# Designing a minibinder against a cyclic diguanosine monophosphate-binding protein

The binder covers a surface where the target's N-terminal segment and a nearby loop meet a strand leading into a helix. This patch mixes hydrophobic side chains, exposed backbone and several positive charges. The target is a cyclic diguanosine monophosphate-binding protein from Pseudomonadota, and the binder is a helical protein of 92 residues.

Target sequence: MPTERRHFVRVAFDAPAFLATPSALIEVEVVDLSFKGALVRIASPSALRVGMHTQLSITLAVMEVGIIMTTEVAHIDGNQVGLLCRSIDLDSMTHLRRLIELQLNDPALLDREFKALVSV

Starting binder: SRLIEELLAIGDYIIFFYDQGDFDEMPEEEQDLLEDVLDAFDEWEEDEGGKDPEAREKYIKAIKKFLKNEEMLEKFARLIDEDSLEEFMKIL

Here is the predicted structure of the unmutated complex.
């Protein structure tokens, strides 16, 4: 059986990001992040619909790296929107893997480094 | 190293491919290719990312076979951007 441990891990991740839709670029807050997608918080999600194709862009300033996912809106619950990852580029996959591995191996260090990431 | 990081990323993409697809509905040849590369990745990764040359070579060979199959490459290409796919194909 393949090792899928990293792909079920979610990183708690209160950080600002952008969600690109066909008509607009929306500021969002990432609630959690995984290889399967993201949960985001959006002040006004009224332009979104389940099944809409979107792109999530997260800049991790302290690490000077980004994560870009092509996503699909899976569910909308008030201000929270679930996004399924449909594709991801190589650099983003590598950066996401490193975040997930840190959560698995040293979550206290991730909490310290994560607070530095979002304090920019 | 750069090679090890790329091999880890390819493995994560293949797990992602497995999670996205309907494995039980794939033709047996495609199931075998996917199982072979996932098994080889698991064996290679357990050796702390490639300290066993035999496990690494088995994994690289499985990746090459997976990505050279036209049906699997077509399905895999839907998950990744074009530039990143080109980087992976350089391993072949």
């Amino acid at each position: 059986m393949p090792t899928e441990r990293r792909h079920f891990v979610r990183v708690a991740f209160d950080a600002p990001a952008f969600l690109a839709t066909p008509s607009a670029l929306i500021e969002v807050e990432v609630v959690d992040l995984s290889f399967k997608g993201a949960l985001v918080r959006i002040a006004s999600p009224s332009a979104l619909r389940v099944g809409m194709h979107t792109q999530l862009s997260i800049t991790l300033a302290v690490m000077e790296v980004g994560i870009i996912m092509t996503t699909e809106v899976a569910h909308i619950d008030g201000n929270q929107v679930g996004l399924l990852c449909r594709s991801i580029d190589l650099d983003s996959m590598t950066h996401l893997r490193r975040l997930i591995e840190l959560q698995l191996n040293d979550p206290a260090l991730l909490d310290r480094e994560f607070k530095a990431l979002v304090s920019v | 190293s750069r090679l090890i990081e790329e091999l880890l990323a390819i493995g994560d993409y293949i797990i992602f491919f497995y999670d996205q697809g309907d494995f039980d509905e794939m033709p047996e040849e495609e199931q075998d290719l996917l199982e072979d590369v996932l098994d080889a990745f698991d064996e290679w990764e357990e050796d702390e990312g490639g300290k066993d040359p035999e496990a690494r070579e088995k994994y690289i060979k499985a990746i090459k076979k997976f990505l050279k199959n036209e049906e699997m490459l077509e399905k895999f290409a839907r998950l990744i951007d074009e530039d990143s796919l080109e980087e992976f194909m350089k391993i072949l």

All structures and binding effects described here are computed, not measured in a laboratory. Each step makes a change to the parent, meaning the best binder design so far, and is compared with that parent.

## Step 1: I15→T

Problem: Is predicted binding impaired by I15→T?

Solution: Yes, it is impaired. In the parent, I15 on helix 1 rests against target H7. With threonine, the binder cannot be placed reliably on the target. A smaller, more polar side chain probably covers the histidine ring less well. I15 stays.

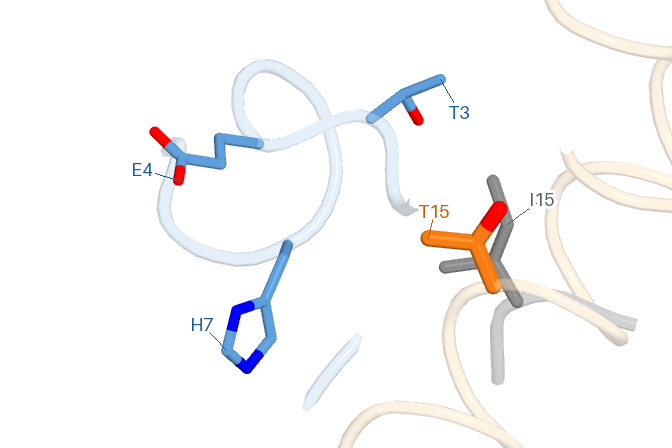
Binder change I15→T, with the old side chain in gray, the new one in orange and target T3, E4 and H7 in blue. Only one of the repeated predictions is pictured each time, with dashes for its possible hydrogen bonds; the discussion ignores those that don't recur across predictions.

## Step 2: F88→S

Problem: Is the F88→S variant expected to be a stronger binder than the parent?

Solution: No, it is predicted to be far weaker. Binder F88, on helix 5, lies against target L90, while the serine variant has no dependable bound arrangement. Small, polar serine presumably leaves that leucine exposed and may also loosen the binder's own packing. F88 is retained.

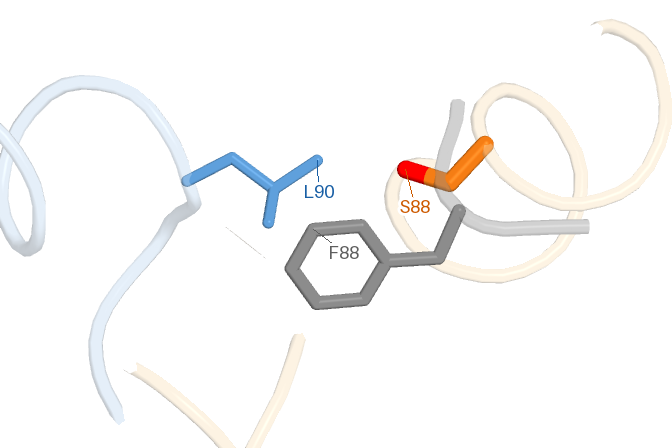
Binder change F88→S beside target L90.

## Step 3: L79→S

Problem: True or false: relative to the parent, L79→S is predicted to favor binding.

Solution: False; it is predicted to disfavor binding. Binder L79, on helix 4, shares a backbone-to-backbone hydrogen bond with target I88. Serine has the same backbone atoms, yet the variant's position on the target is uncertain. The hydrophobic side chain may hold this stretch of backbone in place. The change is dropped.

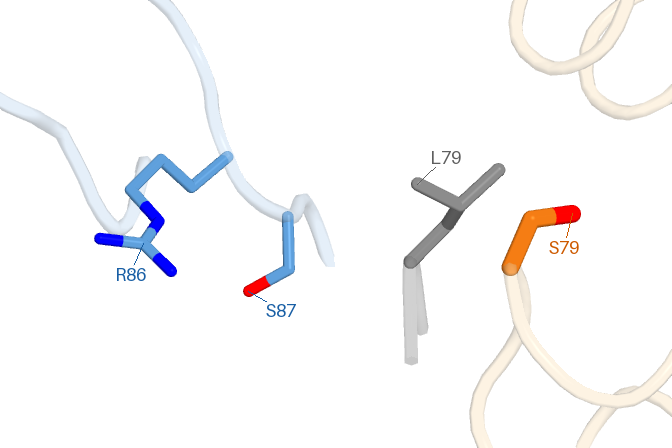
Binder change L79→S near target R86 and S87.

## Step 4: I80→V

Problem: Can you tell whether I80→V makes this design a weaker binder in the predictions?

Solution: Not weaker, just about equivalent. Binder I80 sits in a loop and only grazes target I88, and the shorter valine makes no lasting contact. Binder Y13 also loses its packing against target L90, at no evident cost. The parent keeps I80.

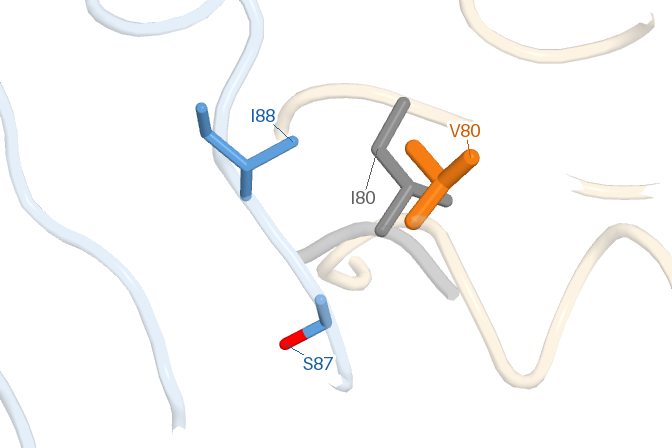
Binder change I80→V near target S87 and I88.

## Step 5: Q20→F

Problem: Is the Q20→F variant predicted to bind the target more strongly?

Solution: No, it is predicted to bind far more weakly. Binder Q20, on helix 1, hydrogen-bonds to target R86 and the backbone of target C85. The variant yields no trustworthy model of the complex. A phenyl ring cannot replace those bonds, and its bulk may also crowd the strand. The change is discarded.

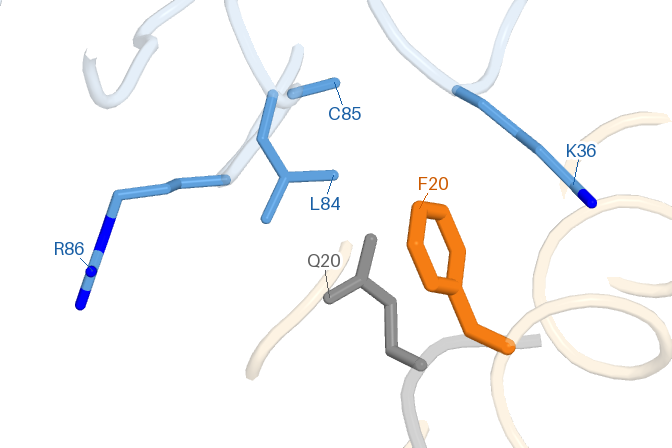
Binder change Q20→F with target K36, L84, C85 and R86.

## Step 6: D39→Q

Problem: Does D39→Q impair computed binding?

Solution: No, it is preserved. Binder D39, on helix 2, has no consistent partner on the target, and glutamine merely brushes target P2. Removing a negative charge at this edge seems to matter little. D39 stays.

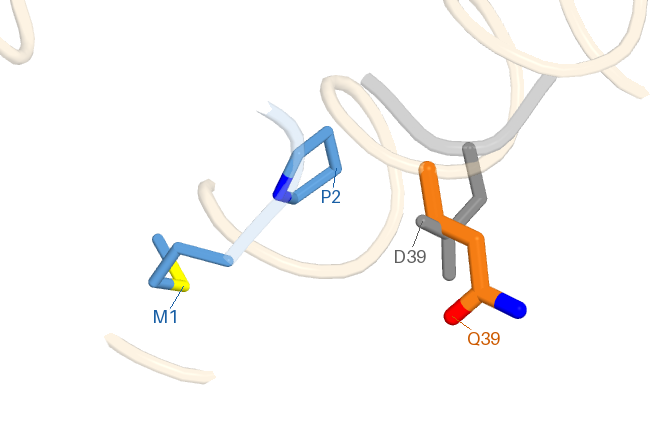
Binder change D39→Q near target M1 and P2.

## Step 7: F16→L

Problem: Is the F16→L variant modelled as a stronger binder than the parent?

Solution: Yes, it is predicted to be far stronger. Binder F16, on helix 1, presses against target C85 and R86, whereas leucine lightly touches target H7, F35, C85 and M93. A close approach between two negative charges, binder D81 and target D89, also disappears.

The light contacts alone do not explain so large a gain. One possibility is that leucine, still hydrophobic but smaller than the rigid ring, lets the binder settle into a better fit with less repulsion. This variant becomes the parent.

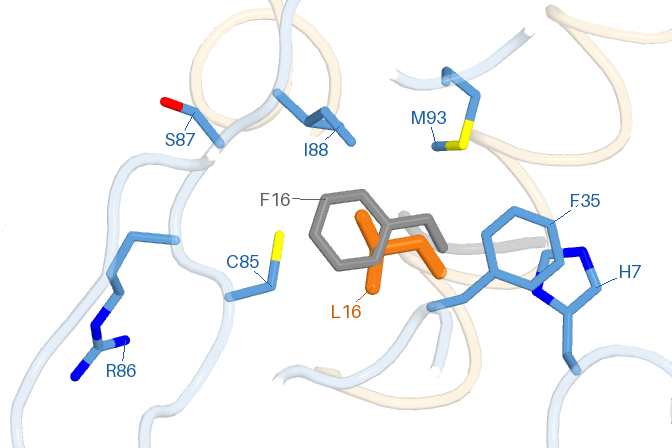
Binder change F16→L among target H7, F35, C85, R86 and M93.

## Step 8: D12→Y

Problem: True or false: compared with the parent, D12→Y is expected to favor binding.

Solution: False; it is expected to disfavor binding. Binder D12, on helix 1, hydrogen-bonds to target H7, forms a salt bridge with target R97 and sits against target H7, F35 and M93. Tyrosine packs against these same residues but makes neither polar interaction.

Binder E45 also loses its salt bridge to target R97. New bridges from binder E5 to target R97 and binder D19 to target K36 apparently do not compensate, suggesting that negative charge is especially useful at binder position 12. D12 is retained.

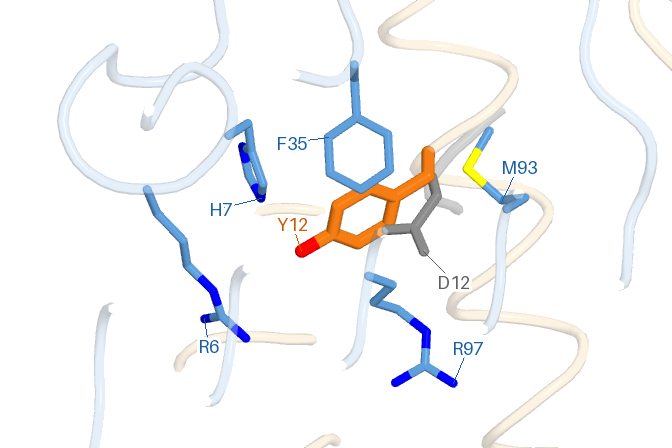
Binder change D12→Y among target R6, H7, F35, M93 and R97.

## Step 9: E46→V

Problem: Would you say that E46→V weakens predicted binding?

Solution: No, it is about equivalent. Neither glutamate nor valine at this helix 2 position keeps in contact with the target. Binder E45 no longer lies close to the like charge of target E101, but no clear benefit follows. The parent is unchanged.

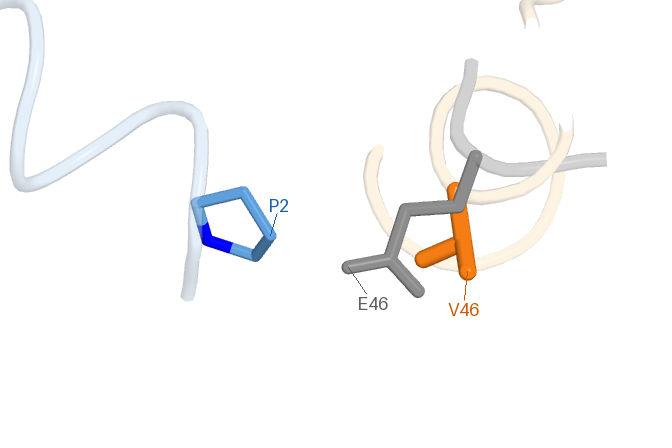
Binder change E46→V with target P2.

## Step 10: Q20→N

Problem: Is the Q20→N variant predicted to bind the target more strongly?

Solution: Yes, its predicted binding is stronger. In the current parent, Q20 hydrogen-bonds only to the backbone of target C85. Asparagine keeps that bond and adds both a hydrogen bond and packing with target R86. Binder D19 gains a hydrogen bond to target H7 as well.

Unlike phenylalanine, asparagine preserves the amide group, and its shorter reach seems to suit the distance to the strand. N20 joins L16 in the new parent.

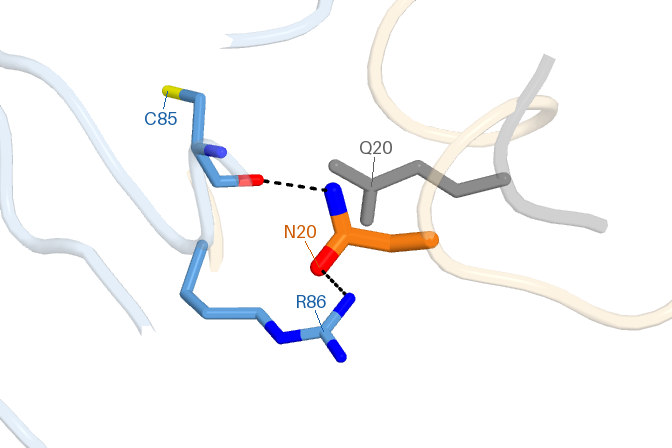
Binder change Q20→N beside target C85 and R86.

## Step 11: Y13→Q

Problem: Is modelled binding impaired by Y13→Q?

Solution: Yes, it is impaired. Binder Y13, on helix 1, hydrogen-bonds to the backbone of target I88, D89 and L90 while nestling against target I88, L90 and M93. Glutamine keeps only the I88 bond and the M93 packing.

Binder L16 loses its packing with target C85, and binder D19 and N20 lose their respective hydrogen bonds to target H7 and R86. Binder E5 gains a salt bridge to target R98, and binder E6 and A9 now meet target L90. These gains seem a poor substitute for a side chain offering both a broad ring and a hydroxyl. Y13 stays.

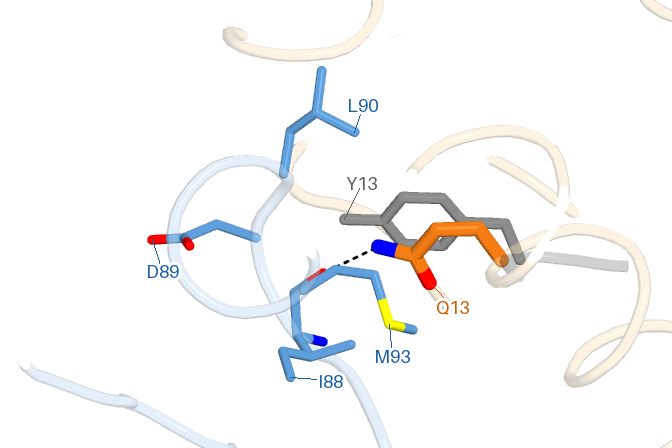
Binder change Y13→Q with target I88, D89, L90 and M93.

## Step 12: E6→N

Problem: Is the E6→N variant computed to be a stronger binder than the parent?

Solution: No, it is roughly equivalent. Binder E6, on helix 1, makes no persistent target contact, and neither does asparagine, which probably explains why the charge is dispensable. The change is not carried forward.

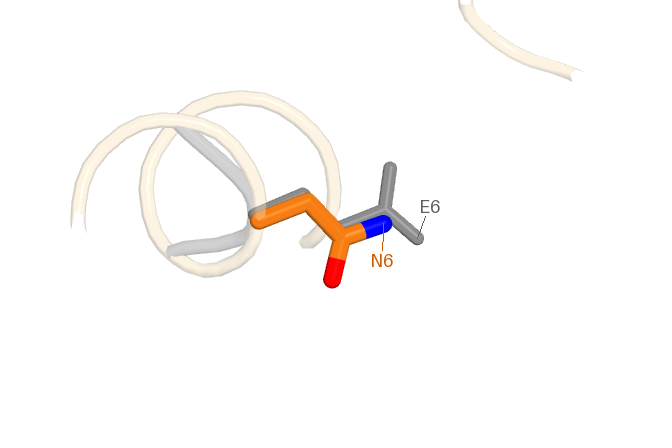
Binder change E6→N, with no target residue close enough to be drawn.

## Step 13: Y18→F

Problem: True or false: relative to the parent, Y18→F is predicted to favor binding.

Solution: False; predicted binding is essentially unaffected. Binder Y18, on helix 1, leans on target M1 and P2. Phenylalanine lacks the hydroxyl and keeps only the M1 contact, so the hydroxyl and the proline contact appear to add little. Y18 remains.

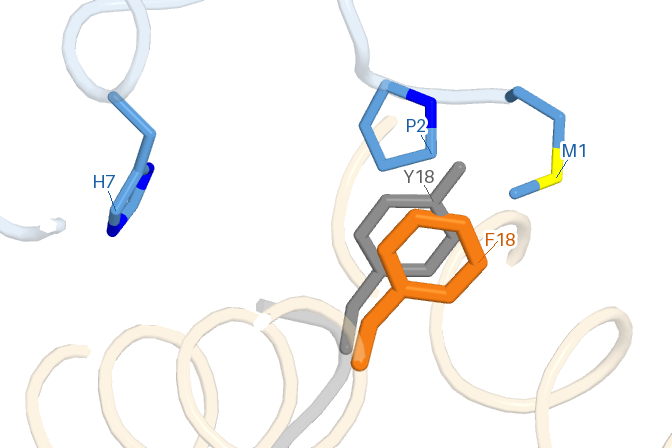
Binder change Y18→F near target M1, P2 and H7.

## Step 14: L79→M

Problem: Can you tell whether L79→M weakens computed binding?

Solution: It does not; the designs are comparable. Methionine preserves the main-chain hydrogen bond to target I88. Together with the serine result, this suggests that the position needs a sizeable hydrophobic side chain to support the backbone, with some freedom of shape. The parent keeps L79.

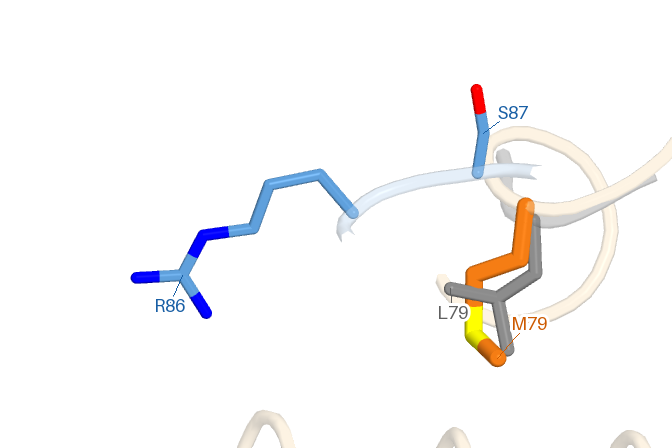
Binder change L79→M near target R86 and S87.

## Step 15: P53→K

Problem: Is the P53→K variant predicted to bind the target more strongly?

Solution: No, it appears comparable. Binder position 53, on helix 3, lies away from the interface, and neither rigid proline nor flexible, positively charged lysine engages the target. P53 stays.

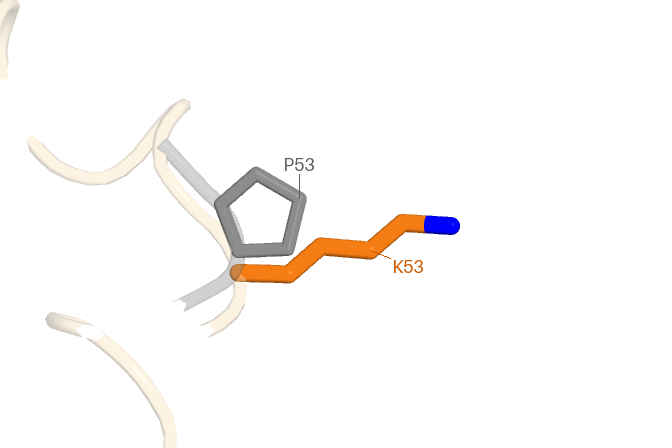
Binder change P53→K, with no target residue near enough to show.

## Step 16: F88→I

Problem: Does F88→I impair predicted binding?

Solution: No, it is preserved. Isoleucine covers target L90, as phenylalanine does. Given the serine result, hydrophobic bulk seems to matter here more than aromaticity.

Other contacts shift with little net effect. Binder E5, E6 and D12 gain interactions with target R98, L90 and H7, respectively, while binder D19, L38 and D81 lose theirs with target H7, P2 and L90. F88 is retained.

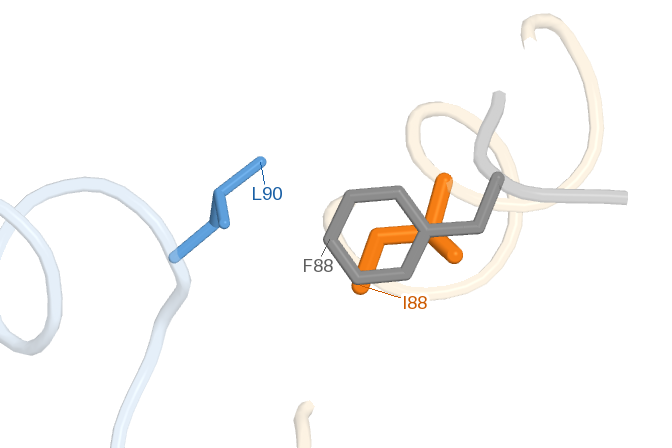
Binder change F88→I beside target L90.

## Step 17: S84→F

Problem: Is the S84→F variant expected to be a stronger binder than the parent?

Solution: No, it is predicted to be far weaker. Both side chains at this helix 5 position contact target L90. With phenylalanine, however, the backbone bond between binder L79 and target I88 disappears, as do binder D19's bond to target H7 and binder L38's packing with target P2.

Binder D12 gains a hydrogen bond to target H7, and binder D81 packs against target L90, but the large ring probably wedges the neighboring backbones apart. S84 stays.

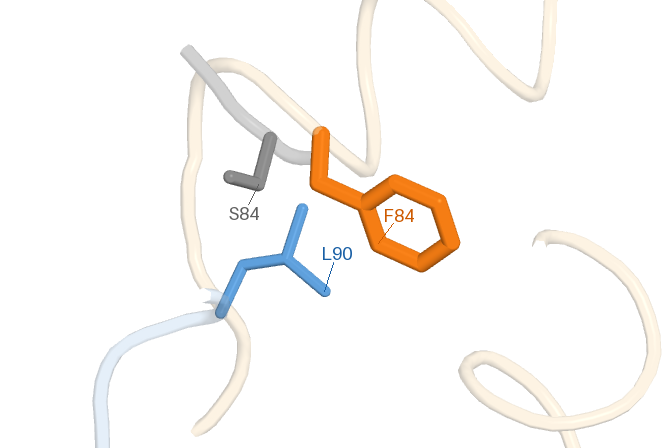
Binder change S84→F beside target L90.

## Step 18: Y18→W

Problem: True or false: compared with the parent, Y18→W is expected to favor binding.

Solution: False; expected binding is about the same. Tryptophan does not maintain tyrosine's contacts with target M1 and P2, again suggesting that this packing against the target's N-terminus contributes little. The parent keeps Y18.

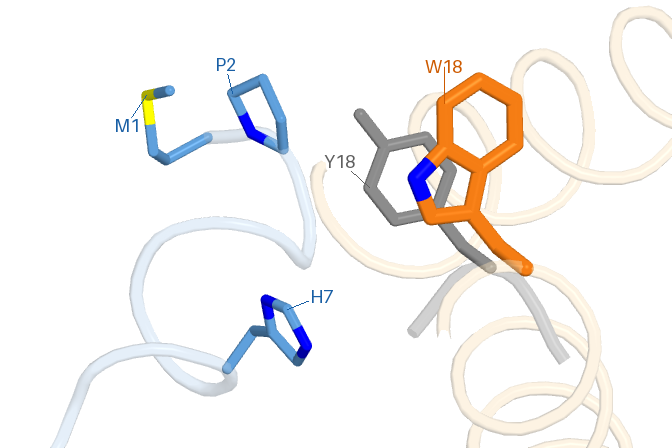
Binder change Y18→W near target M1, P2 and H7.

## The final design: F16→L/Q20→N

The best design overall carries F16→L/Q20→N. It is predicted to bind far better than the starting design, and its interface is modelled with confidence.

Final binder: SRLIEELLAIGDYIILFYDNGDFDEMPEEEQDLLEDVLDAFDEWEEDEGGKDPEAREKYIKAIKKFLKNEEMLEKFARLIDEDSLEEFMKIL

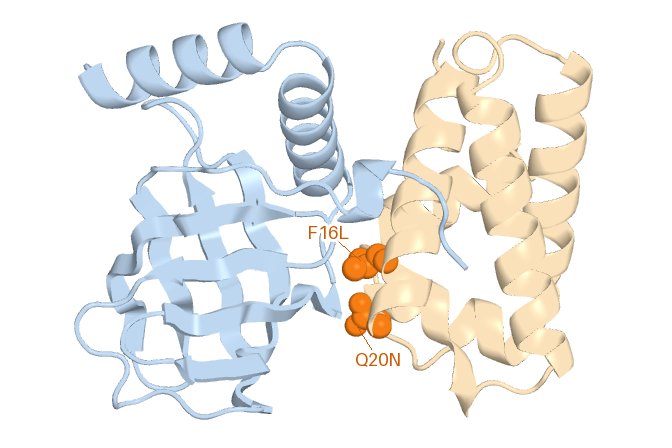
The whole final complex, with the target in pale blue, the binder in pale orange and the side chains from F16→L/Q20→N as orange spheres.

## What this target wants from a binder

The predictions favor an interface carried largely by binder helix 1. Position 12 suits aspartate, which pairs with target R6 and R97 in the final model. Position 13 suits tyrosine, which combines packing with hydrogen bonds to the target backbone from I88 to L90. Position 15 favors a hydrophobic side chain against target H7, position 16 favors leucine over phenylalanine near target C85, and position 20 favors a short amide that bonds to target C85 and R86.

Around target I88 and L90, the predictions favor sizeable hydrophobic side chains at binder positions 79 (leucine or methionine) and 88 (phenylalanine or isoleucine), with a small residue at 84.

They disfavor small polar residues at binder positions 15, 79 and 88, glutamine at 13, and the aromatic replacements tried at 12, 20 and 84. The changes tried at binder positions 6, 18, 39, 46, 53 and 80 make little predicted difference.